The target was the bacterial DNA helicase UvrD.

Target sequence: MLSTGDFTHPAWFAEIKEKLTPAGNGVFKLKDSPVNFILSVEISTIYKKGDKTRKIHHIIFMPDLEAAEKFRQRLGSIGNIKSDGRPILGLDSRSLLEITLESGKGAFIIPAHIWTPWFSVLGSKSGFDSIEECYEDLSDHIFALETGLSSDPEMNWRVSGLDKYRLVSNSDLHSPAKMAREATIFDTKPDYFSMMHALKTGDGYIGTLEFFPEEGKYHMDGHRKCDVCMVPSETIKHKGICPVCGKPLTIGVLHRVDELADRPEKGFKPPATAGKVYSLIPLQEILAEIMKVGIGSKKVDTAYENLIQKLGPELSILMDVPVSDISKAYSPVLGEAISRLRAGKVIRHSGFDGEYGVIKLFEKDELVKKTV

Starting minibinder sequence: MRSFFNDDNFVFAKVSFEEFLRILAVLRALVSDDEDAKKDLKKLSKEEIKKTRRFLQFFYVLDDFQ

Structure prediction before any mutation:
């Protein structure tokens, strides 16, 4: 099931209505396609609270076209929803949630990428210290949070104030070389209301497909221009100052989580709302590492298409197909790579200050002389 | 070993509107032979089509679209 995005834009709302057909239970379909669509939009709120400018992103879901139209009309009276890109509104997040709830029964918000330094509910630059501070007396209407690329469920579970929320995983495509593969897994009917119920109650919520949080461009503290990357403990020793240029470091997601955490990194029981966590590396990236070529090379493309043909969908190859079958279909090196991925035995080069991280399965010297 | 793909599971993924339009163009071309579907697909570059097909192939068996 996929979102549409951006239903508030007048031309794009018309495109959605023209190209999709309502199929009931908040679902929209294209003909006989197996893909279900639901209405969503991501909205920025920018406002002053407590002598600080707050900048928050919200994912808003609408159960039908009537609710979506009512929502569009309300926002159109407040700010500009006609420009291309994410709407940016000068109202507070509580007021946005109120308007969302008033638009129709079953409308809801999921706070987007909750840890990024800017445009997040818990971010170090423009966020709050809790969900309740952001949404105030309406905070009981929040039941799910988006982890973002730079955090994972285990990082979030370190903050006991988040225990009542179920986590969703989505990655924004900020790199042309990487396709988003993060998703949320359910065992319900594939419709809007069943998903909403599963997120509220846990009934039918399985968990998340995650990239490694070190891939996120804000995971660790740093200053990209000076090529400085630090763990939180080192940042504290440097008093948050770049040792190269003397300017402030960008505080990363890991550091912000450490500031709010009341649990250690390990050795605590996950909350009752915890789902299963499945950590992934895209198959194209694994093949590119093994072959020592760029992800867009013809060698990678050919290997990818052959593997899909022989073994089925990429997610099945990454998580389900026996390693012996993978080794036979392509090579023992790929079988070893998938075995390491499934065991979480990966090499992590963290992202910082807008620079993406890199996850590898092999040390630099392990792939030398792997021929005949 | 537990399977992620069984008849009882589905996934939810968020996409941008630009991604949604590319996905629609690819899906229409897979489920229809009409000239409008072919025209919409031709508006995409070869790289955009490949990227979009691989996004769908991550979650779906594309042969089920034919």
């Amino acid at each position: 099931m996929l979102s549409t995005g951006d239903f508030t834009h007048p031309a794009w709302f018309a495109e959605i209505k023209e190209k999709l057909t309502p199929a009931g239970n908040g679902v929209f379909k294209l003909k006989d396609s197996p893909v279900n669509f639901i209405l969503s939009v991501e909205i920025s709120t920018i406002y002053k609270k407590g002598d600080k400018t707050r900048k928050i992103h919200h994912i808003i879901f609408m159960p039908d076209l009537e609710a979506a139209e009512k929502f569009r009309q309300r926002l159109g009276s407040i700010g500009n929803i006609k420009s291309d890109g994410r709407p940016i509104l000068g109202l507070d997040s509580r007021s946005l949630l109120e308007i969302t709830l008033e638009s129709g029964k079953g409308a809801f918000i999921i706070p987007a990428h909750i840890w990024t330094p800017w445009f997040s509910v818990l971010g170090s630059k423009s966020g709050f210290d809790s969900i309740e501070e952001c949404y105030e007396d309406l905070s009981d209407h929040i039941f799910a949070l988006e982890t973002g690329l730079s955090s994972d469920p285990e990082m979030n579970w370190r903050v006991s104030g988040l225990d009542k929320y179920r986590l969703v995983s989505n990655s924004d495509l900020h790199s042309p070389a990487k396709m988003a593969r993060e998703a949320t897994i359910f065992d319900t009917k594939p419709d809007y209301f069943s998903m909403m119920h599963a997120l509220k109650t846990g009934d039918g919520y399985i968990g998340t497909l995650e990239f490694f949080p070190e891939e996120g461009k804000y995971h660790m503290d740093g200053h990209r221009k000076c090529d400085v990357c630090m763990v939180p403990s080192e940042t504290i020793k440097h008093k948050g100052i770049c040792p190269v240029c003397g300017k402030p470091l960008t505080i990363g997601v890991l550091h912000r989580v450490d500031e709010l955490a009341d649990r250690p990194e390990k050795g605590f029981k996950p909350p009752a709302t915890a789902g299963k966590v499945y950590s992934l590396i895209p198959l194209q990236e694994i093949l590119a590492e093994i072959m020592k070529v760029g992800i867009g090379s013809k060698k990678v493309d050919t290997a990818y298409e052959n593997l899909i043909q022989k073994l089925g969908p990429e997610l099945s190859i990454l998580m389900d197909v026996p390693v012996s079958d993978i080794s036979k279909a392509y090579s023992p090196v790929l079988g070893e790579a998938i075995s390491r991925l499934r065991a979480g035995k990966v090499i992590r080069h963290s992202g910082f200050d807008g620079e993406y991280g890199v996850i590898k399965l092999f040390e630099k010297d392990e792939l030398v002389k792997k021929t005949v | 070993m537990r399977s992620f793909f069984n008849d009882d599971n589905f996934v939810f993924a968020k996409v941008s509107f630009e991604e949604f339009l590319r996905i629609l163009a690819v899906l229409r071309a897979l489920v229809s032979d009409d000239e409008d579907a072919k025209k919409d697909l031709k508006k995409l570059s070869k790289e955009e089509i490949k990227k979009t097909r691989r996004f769908l192939q991550f979650f779906y068996v594309l042969d089920d679209f034919q």

All structures, and the effect of every substitution, were computed rather than measured.

Round 1 introduced p.Glu19Trp into the binder's first helix, and the design ranked about the same as the starting sequence. Glu19 had rested against target Leu173, and the larger indole reached target Met179 as well. The added hydrophobic contact brought no evident advantage, and the substitution was not kept.

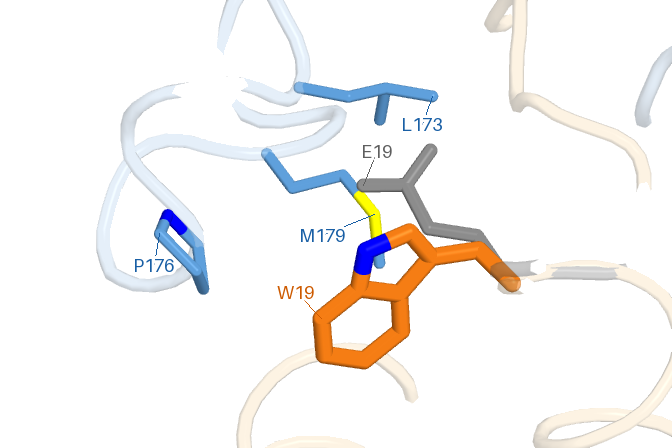
Binder p.Glu19Trp, with the old side chain in gray, the new one in orange, and target Leu173, Pro176 and Met179 in blue. Each close-up shows one of several predicted models, with close polar atoms joined by dashes; the text counts only contacts that most of the models share.

In round 2, p.Leu21Arg, also in the first helix, was predicted to improve binding. Leu21 had only grazed target Glu15, whereas arginine lay against it and formed a salt bridge. Giving this acidic residue a positive partner in place of a nonpolar neighbor probably explained the gain. The variant became the parent sequence.

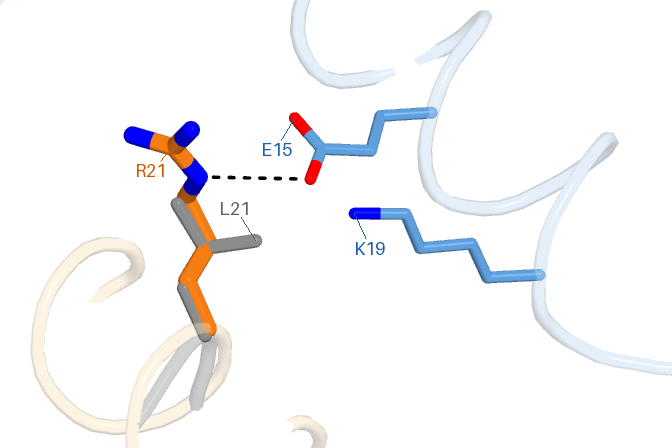
Binder p.Leu21Arg beside target Glu15 and Lys19.

Round 3 combined p.Phe17Leu + p.Arg21Tyr and ranked far worse than the parent sequence. In the first helix, Leu17 retained the contact that Phe17 had made with target Trp12 and also touched target Asp6. Tyr21 likewise settled against Trp12, giving up the salt bridge to target Glu15. Losing that charge pair was a plausible cause, but the smaller side chain at position 17 could have contributed. Both substitutions were discarded.

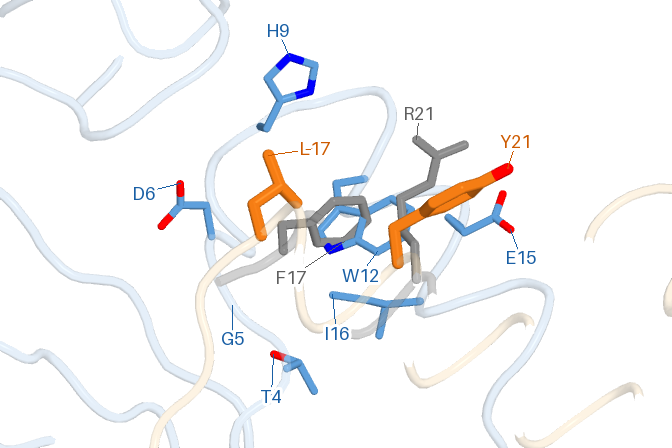
Binder p.Phe17Leu + p.Arg21Tyr among target residues including Asp6, Trp12, Glu15 and Ile16.

With p.Val31Leu in round 4, the ranking was essentially unchanged. Either side chain at this first-helix position touched Asp32 and Ser33 in a target loop, polar residues that presumably had little to offer a larger hydrocarbon group. The parent sequence kept Val31.

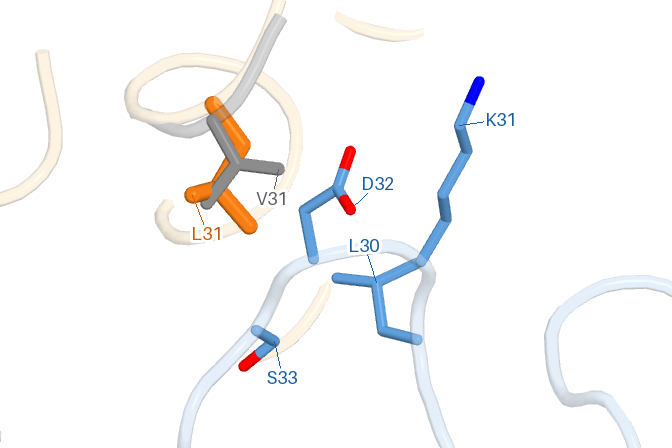
Binder p.Val31Leu next to target Leu30, Lys31, Asp32 and Ser33.

The round 5 pair, p.Arg21Phe + p.Phe65Met, was strongly disfavored by the calculation. Like tyrosine before it, Phe21 exchanged the salt bridge with target Glu15 for contact with target Trp12. In the binder's C-terminal loop, Phe65 had leaned on target Pro34, while methionine found no consistent partner. Neither substitution was isolated, but two large setbacks involving an aromatic residue at position 21 suggested that a ring could not replace the charge pair. The parent sequence stood.

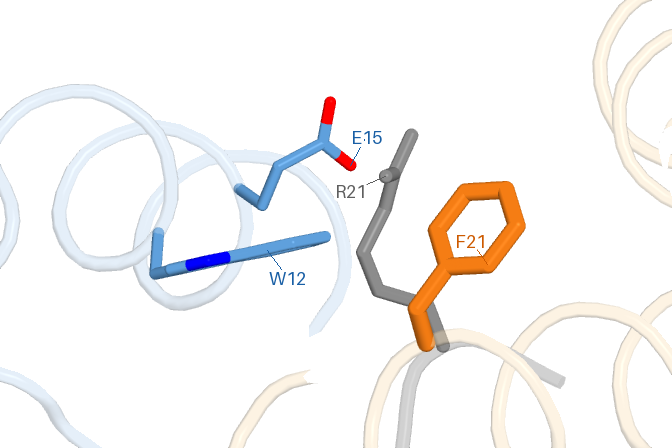
Binder p.Arg21Phe with target Trp12 and Glu15.

Round 6 tested p.Asn9Lys + p.Phe58Gln, which ranked about level with the parent sequence. Binder loop residue Asn9 had scarcely reached target Phe186 and Asp187, and lysine lay against target Asp187 and Ile206. In the third helix, Phe58 had nestled among target Arg181, Leu280, Glu314 and Leu315. Glutamine instead touched target Ala180 and hydrogen-bonded to the backbone of Arg181, preserving the main-chain bond to Leu315. Polar bonding may have offset the lost packing, or the two substitutions may have offset each other. Neither was carried forward.

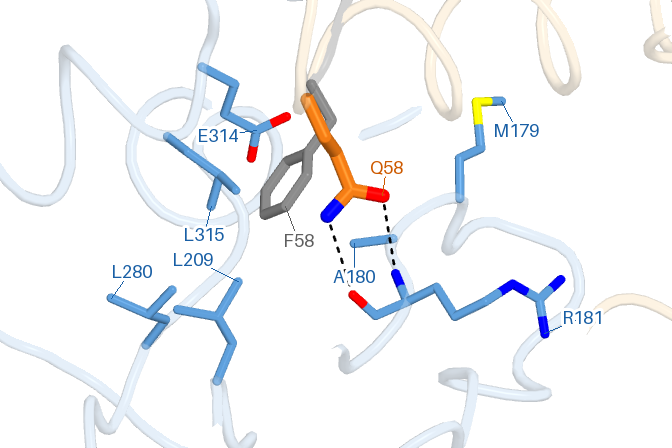
Binder p.Phe58Gln amid target residues including Ala180, Arg181, Leu280, Glu314 and Leu315.

In round 7, p.Ser16Asn + p.Phe58Arg gave a better predicted binder. Ser16, in the loop before the first helix, had made no stable target contact, and asparagine only brushed target Thr4, Gly5 and Asp6. Arg58 lost much of the phenyl ring's packing but retained the contact with target Glu314 and the main-chain bond to target Leu315, and added a hydrogen bond to the backbone of target Arg181.

Gln58 had also bonded to that backbone without an overall gain, so the bond alone seemed an insufficient explanation. A positive charge near Glu314 may have helped, as may Asn16, but their contributions could not be separated. Both entered the parent sequence alongside Arg21.

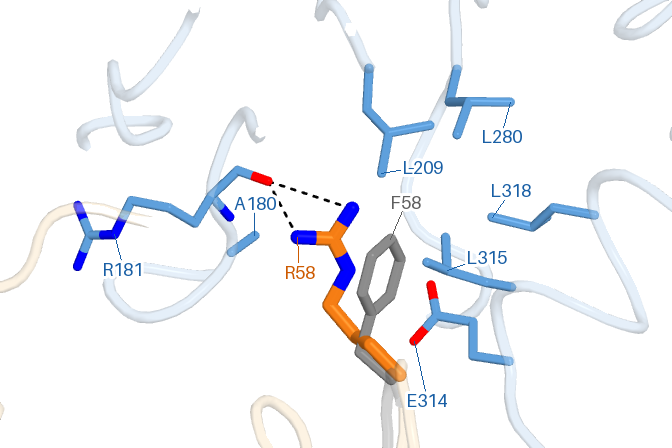
Binder p.Phe58Arg with target residues including Arg181, Leu280, Glu314 and Leu315.

Round 8 brought p.Val15Asp + p.Glu19Leu, which was predicted to impair binding severely. Binder loop position 15 kept its backbone hydrogen bond to target Ser3. Leu19 still touched target Met179, but lacked both the glutamate's salt bridge to target Arg181 and its potentially repulsive approach to target Asp172. These contacts did not readily explain so large a drop. One possibility was the cost of placing a charged aspartate where valine had been sheltered from water. The pair was dropped.

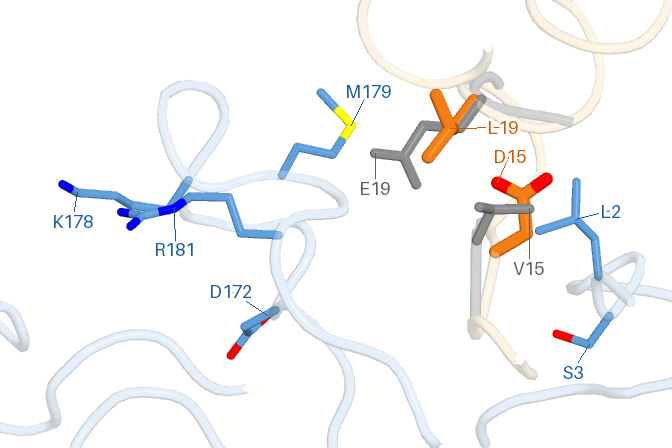
Binder p.Val15Asp + p.Glu19Leu near target residues including Leu2, Ser3, Asp172, Met179 and Arg181.

The calculation neither favored nor disfavored p.Lys14Arg + p.Val15Ile in round 9. In the loop after the binder's strand, Arg14 preserved the lysine's salt bridges to target Glu42 and Glu146 and its packing against target Ile59 and Asn170, though not the backbone hydrogen bond to Asn170. Ile15 touched target Leu2 and lost the backbone bond to target Ser3. Conserving a positive charge and a branched hydrophobic side chain apparently sufficed. The parent sequence was unchanged.

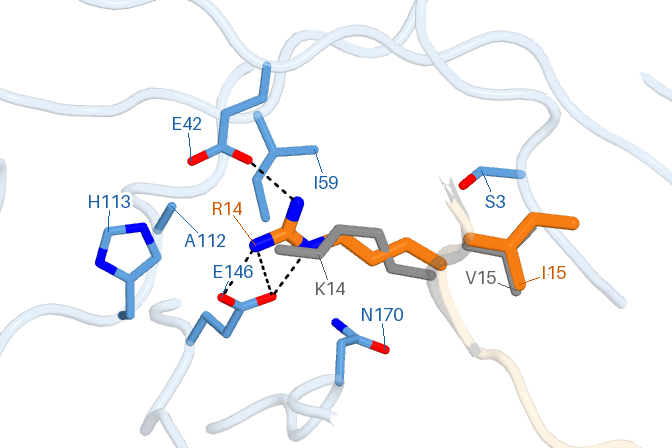
Binder p.Lys14Arg + p.Val15Ile with target residues including Ser3, Glu42, Ile59, Glu146 and Asn170.

In round 10, p.Glu19Gln made no appreciable difference to the ranking and was not adopted. The neutral amide stayed against target Met179, removing both the attraction to target Arg181 and the like-charge pairing with target Asp172, effects that may have cancelled. The charge at binder position 19 thus looked dispensable. This shifted suspicion for round 8 toward Asp15, although Leu19 was never tested alone.

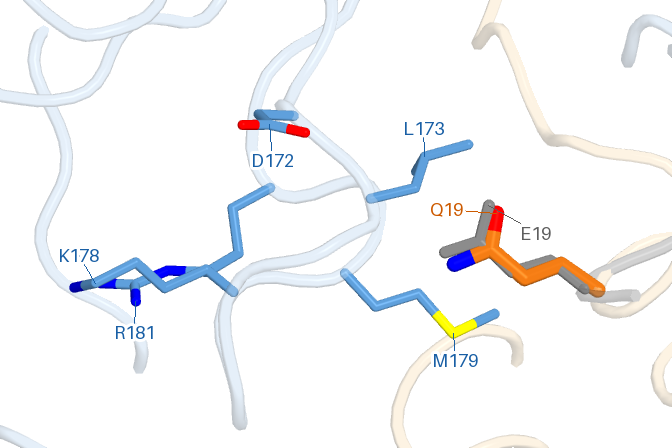
Binder p.Glu19Gln beside target Asp172, Leu173, Lys178, Met179 and Arg181.

Round 11, p.Phe12Ser + p.Arg54Tyr, produced a poorer predicted binder. From the binder's strand, Phe12 had contacted target Met1, Leu2, Ser3, Ile38, Phe61 and Met195. Serine vacated this largely hydrophobic pocket, keeping only the main-chain bond to target Thr184. In the third helix, Tyr54 remained against target Gln284 and Tyr304, but replaced the arginine's salt bridges to target Asp301 and Glu305 with packing and a hydrogen bond to Asp301. Either the emptied pocket or the missing charge could have caused the decline, and neither substitution was retained.

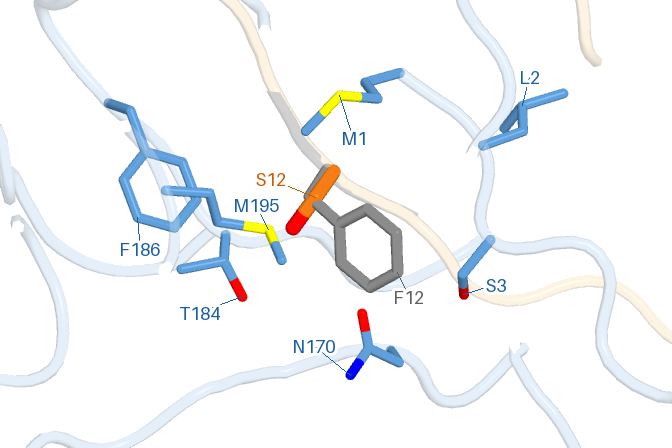
Binder p.Phe12Ser among target residues including Met1, Leu2, Ser3, Thr184 and Met195.

In round 12, p.Ser3Ile + p.Val11Met ranked worse than the parent sequence. Ser3, in the binder's N-terminal loop, had made glancing contact with target Pro313, and isoleucine had no regular partner. On the strand, Met11 kept the main-chain bond to target Met1 and the contact with target Ile185, but left target Ala183 and extended to target Leu209 and Leu315. The contacts gave no clear cause; an exposed isoleucine or a crowded methionine was conceivable. Both were set aside.

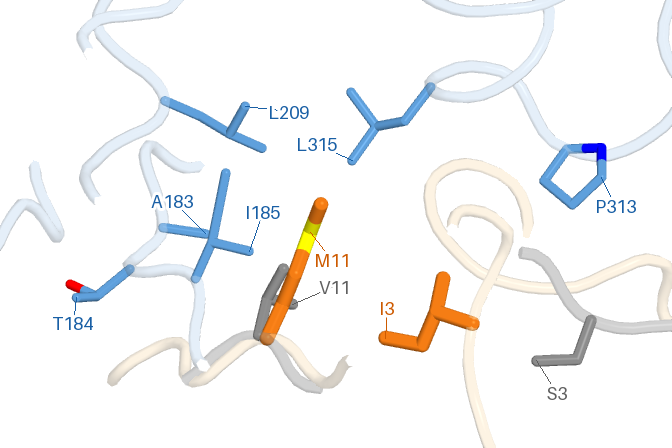
Binder p.Ser3Ile + p.Val11Met with target residues including Ala183, Ile185, Leu209, Pro313 and Leu315.

Round 13 placed p.Ala13Val in the same strand and ranked on a par with the parent sequence. The main-chain hydrogen bonds to target Met1 and Ser3 persisted, and valine added contact with target Leu2. This position appeared to contribute mainly through its backbone, and alanine stayed.

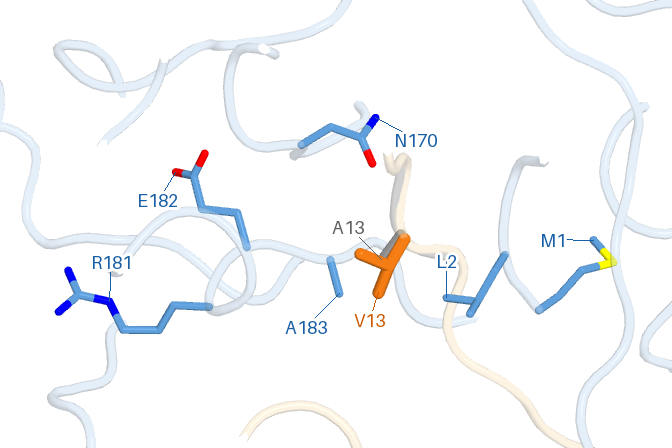
Binder p.Ala13Val near target residues including Met1, Leu2 and Ala183.

In round 14, p.Asp40Val was disfavored by the calculation. Asp40, in the binder's second helix, had formed a salt bridge with target Lys19, whereas valine made no lasting target contact. Because the substitution came alone, loss of that charge pair was the simplest interpretation. Asp40 was retained.

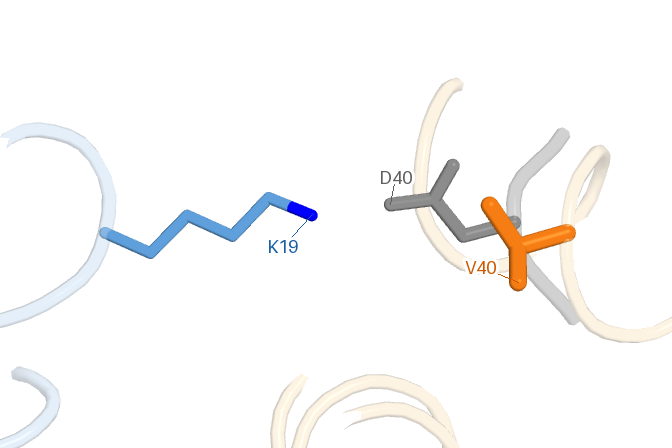
Binder p.Asp40Val with target Lys19.

The best design overall was the parent sequence established in round 7. It carried p.Ser16Asn + p.Leu21Arg + p.Phe58Arg and ranked far better than the starting minibinder.

Final sequence: MRSFFNDDNFVFAKVNFEEFRRILAVLRALVSDDEDAKKDLKKLSKEEIKKTRRFLQRFYVLDDFQ

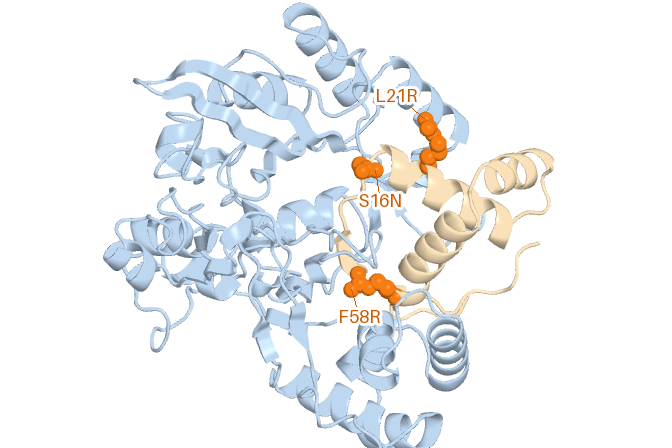
The final complex, with the target in pale blue, the binder in pale orange, and side chains that differ from the start as orange spheres.

Taken together, the predictions favored a binder whose strand, Phe10 to Ala13, paired through its backbone with target Met1, Ser3, Thr184 and Phe186, with a large hydrophobic side chain at position 12. Binder Phe17, Phe20, Leu24, Leu27 and Phe55 supplied further packing in the model, although their individual importance was not established.

Around this core, the predictions favored complementary charges. The clearest cases were binder Arg21 opposite target Glu15 and binder Asp40 opposite target Lys19. Paired substitutions gave less direct support to lysine or arginine at binder position 14 near target Glu42 and Glu146, to Arg54 near target Asp301 and Glu305, and to Arg58 together with Asn16.

Extra bulk at binder positions 13, 19 and 31 earned no predicted benefit. The calculation argued against replacing Asp40 with valine, and against the combinations that put an aromatic ring at position 21, aspartate at 15, serine at 12 with tyrosine at 54, or methionine at 11 with isoleucine at 3.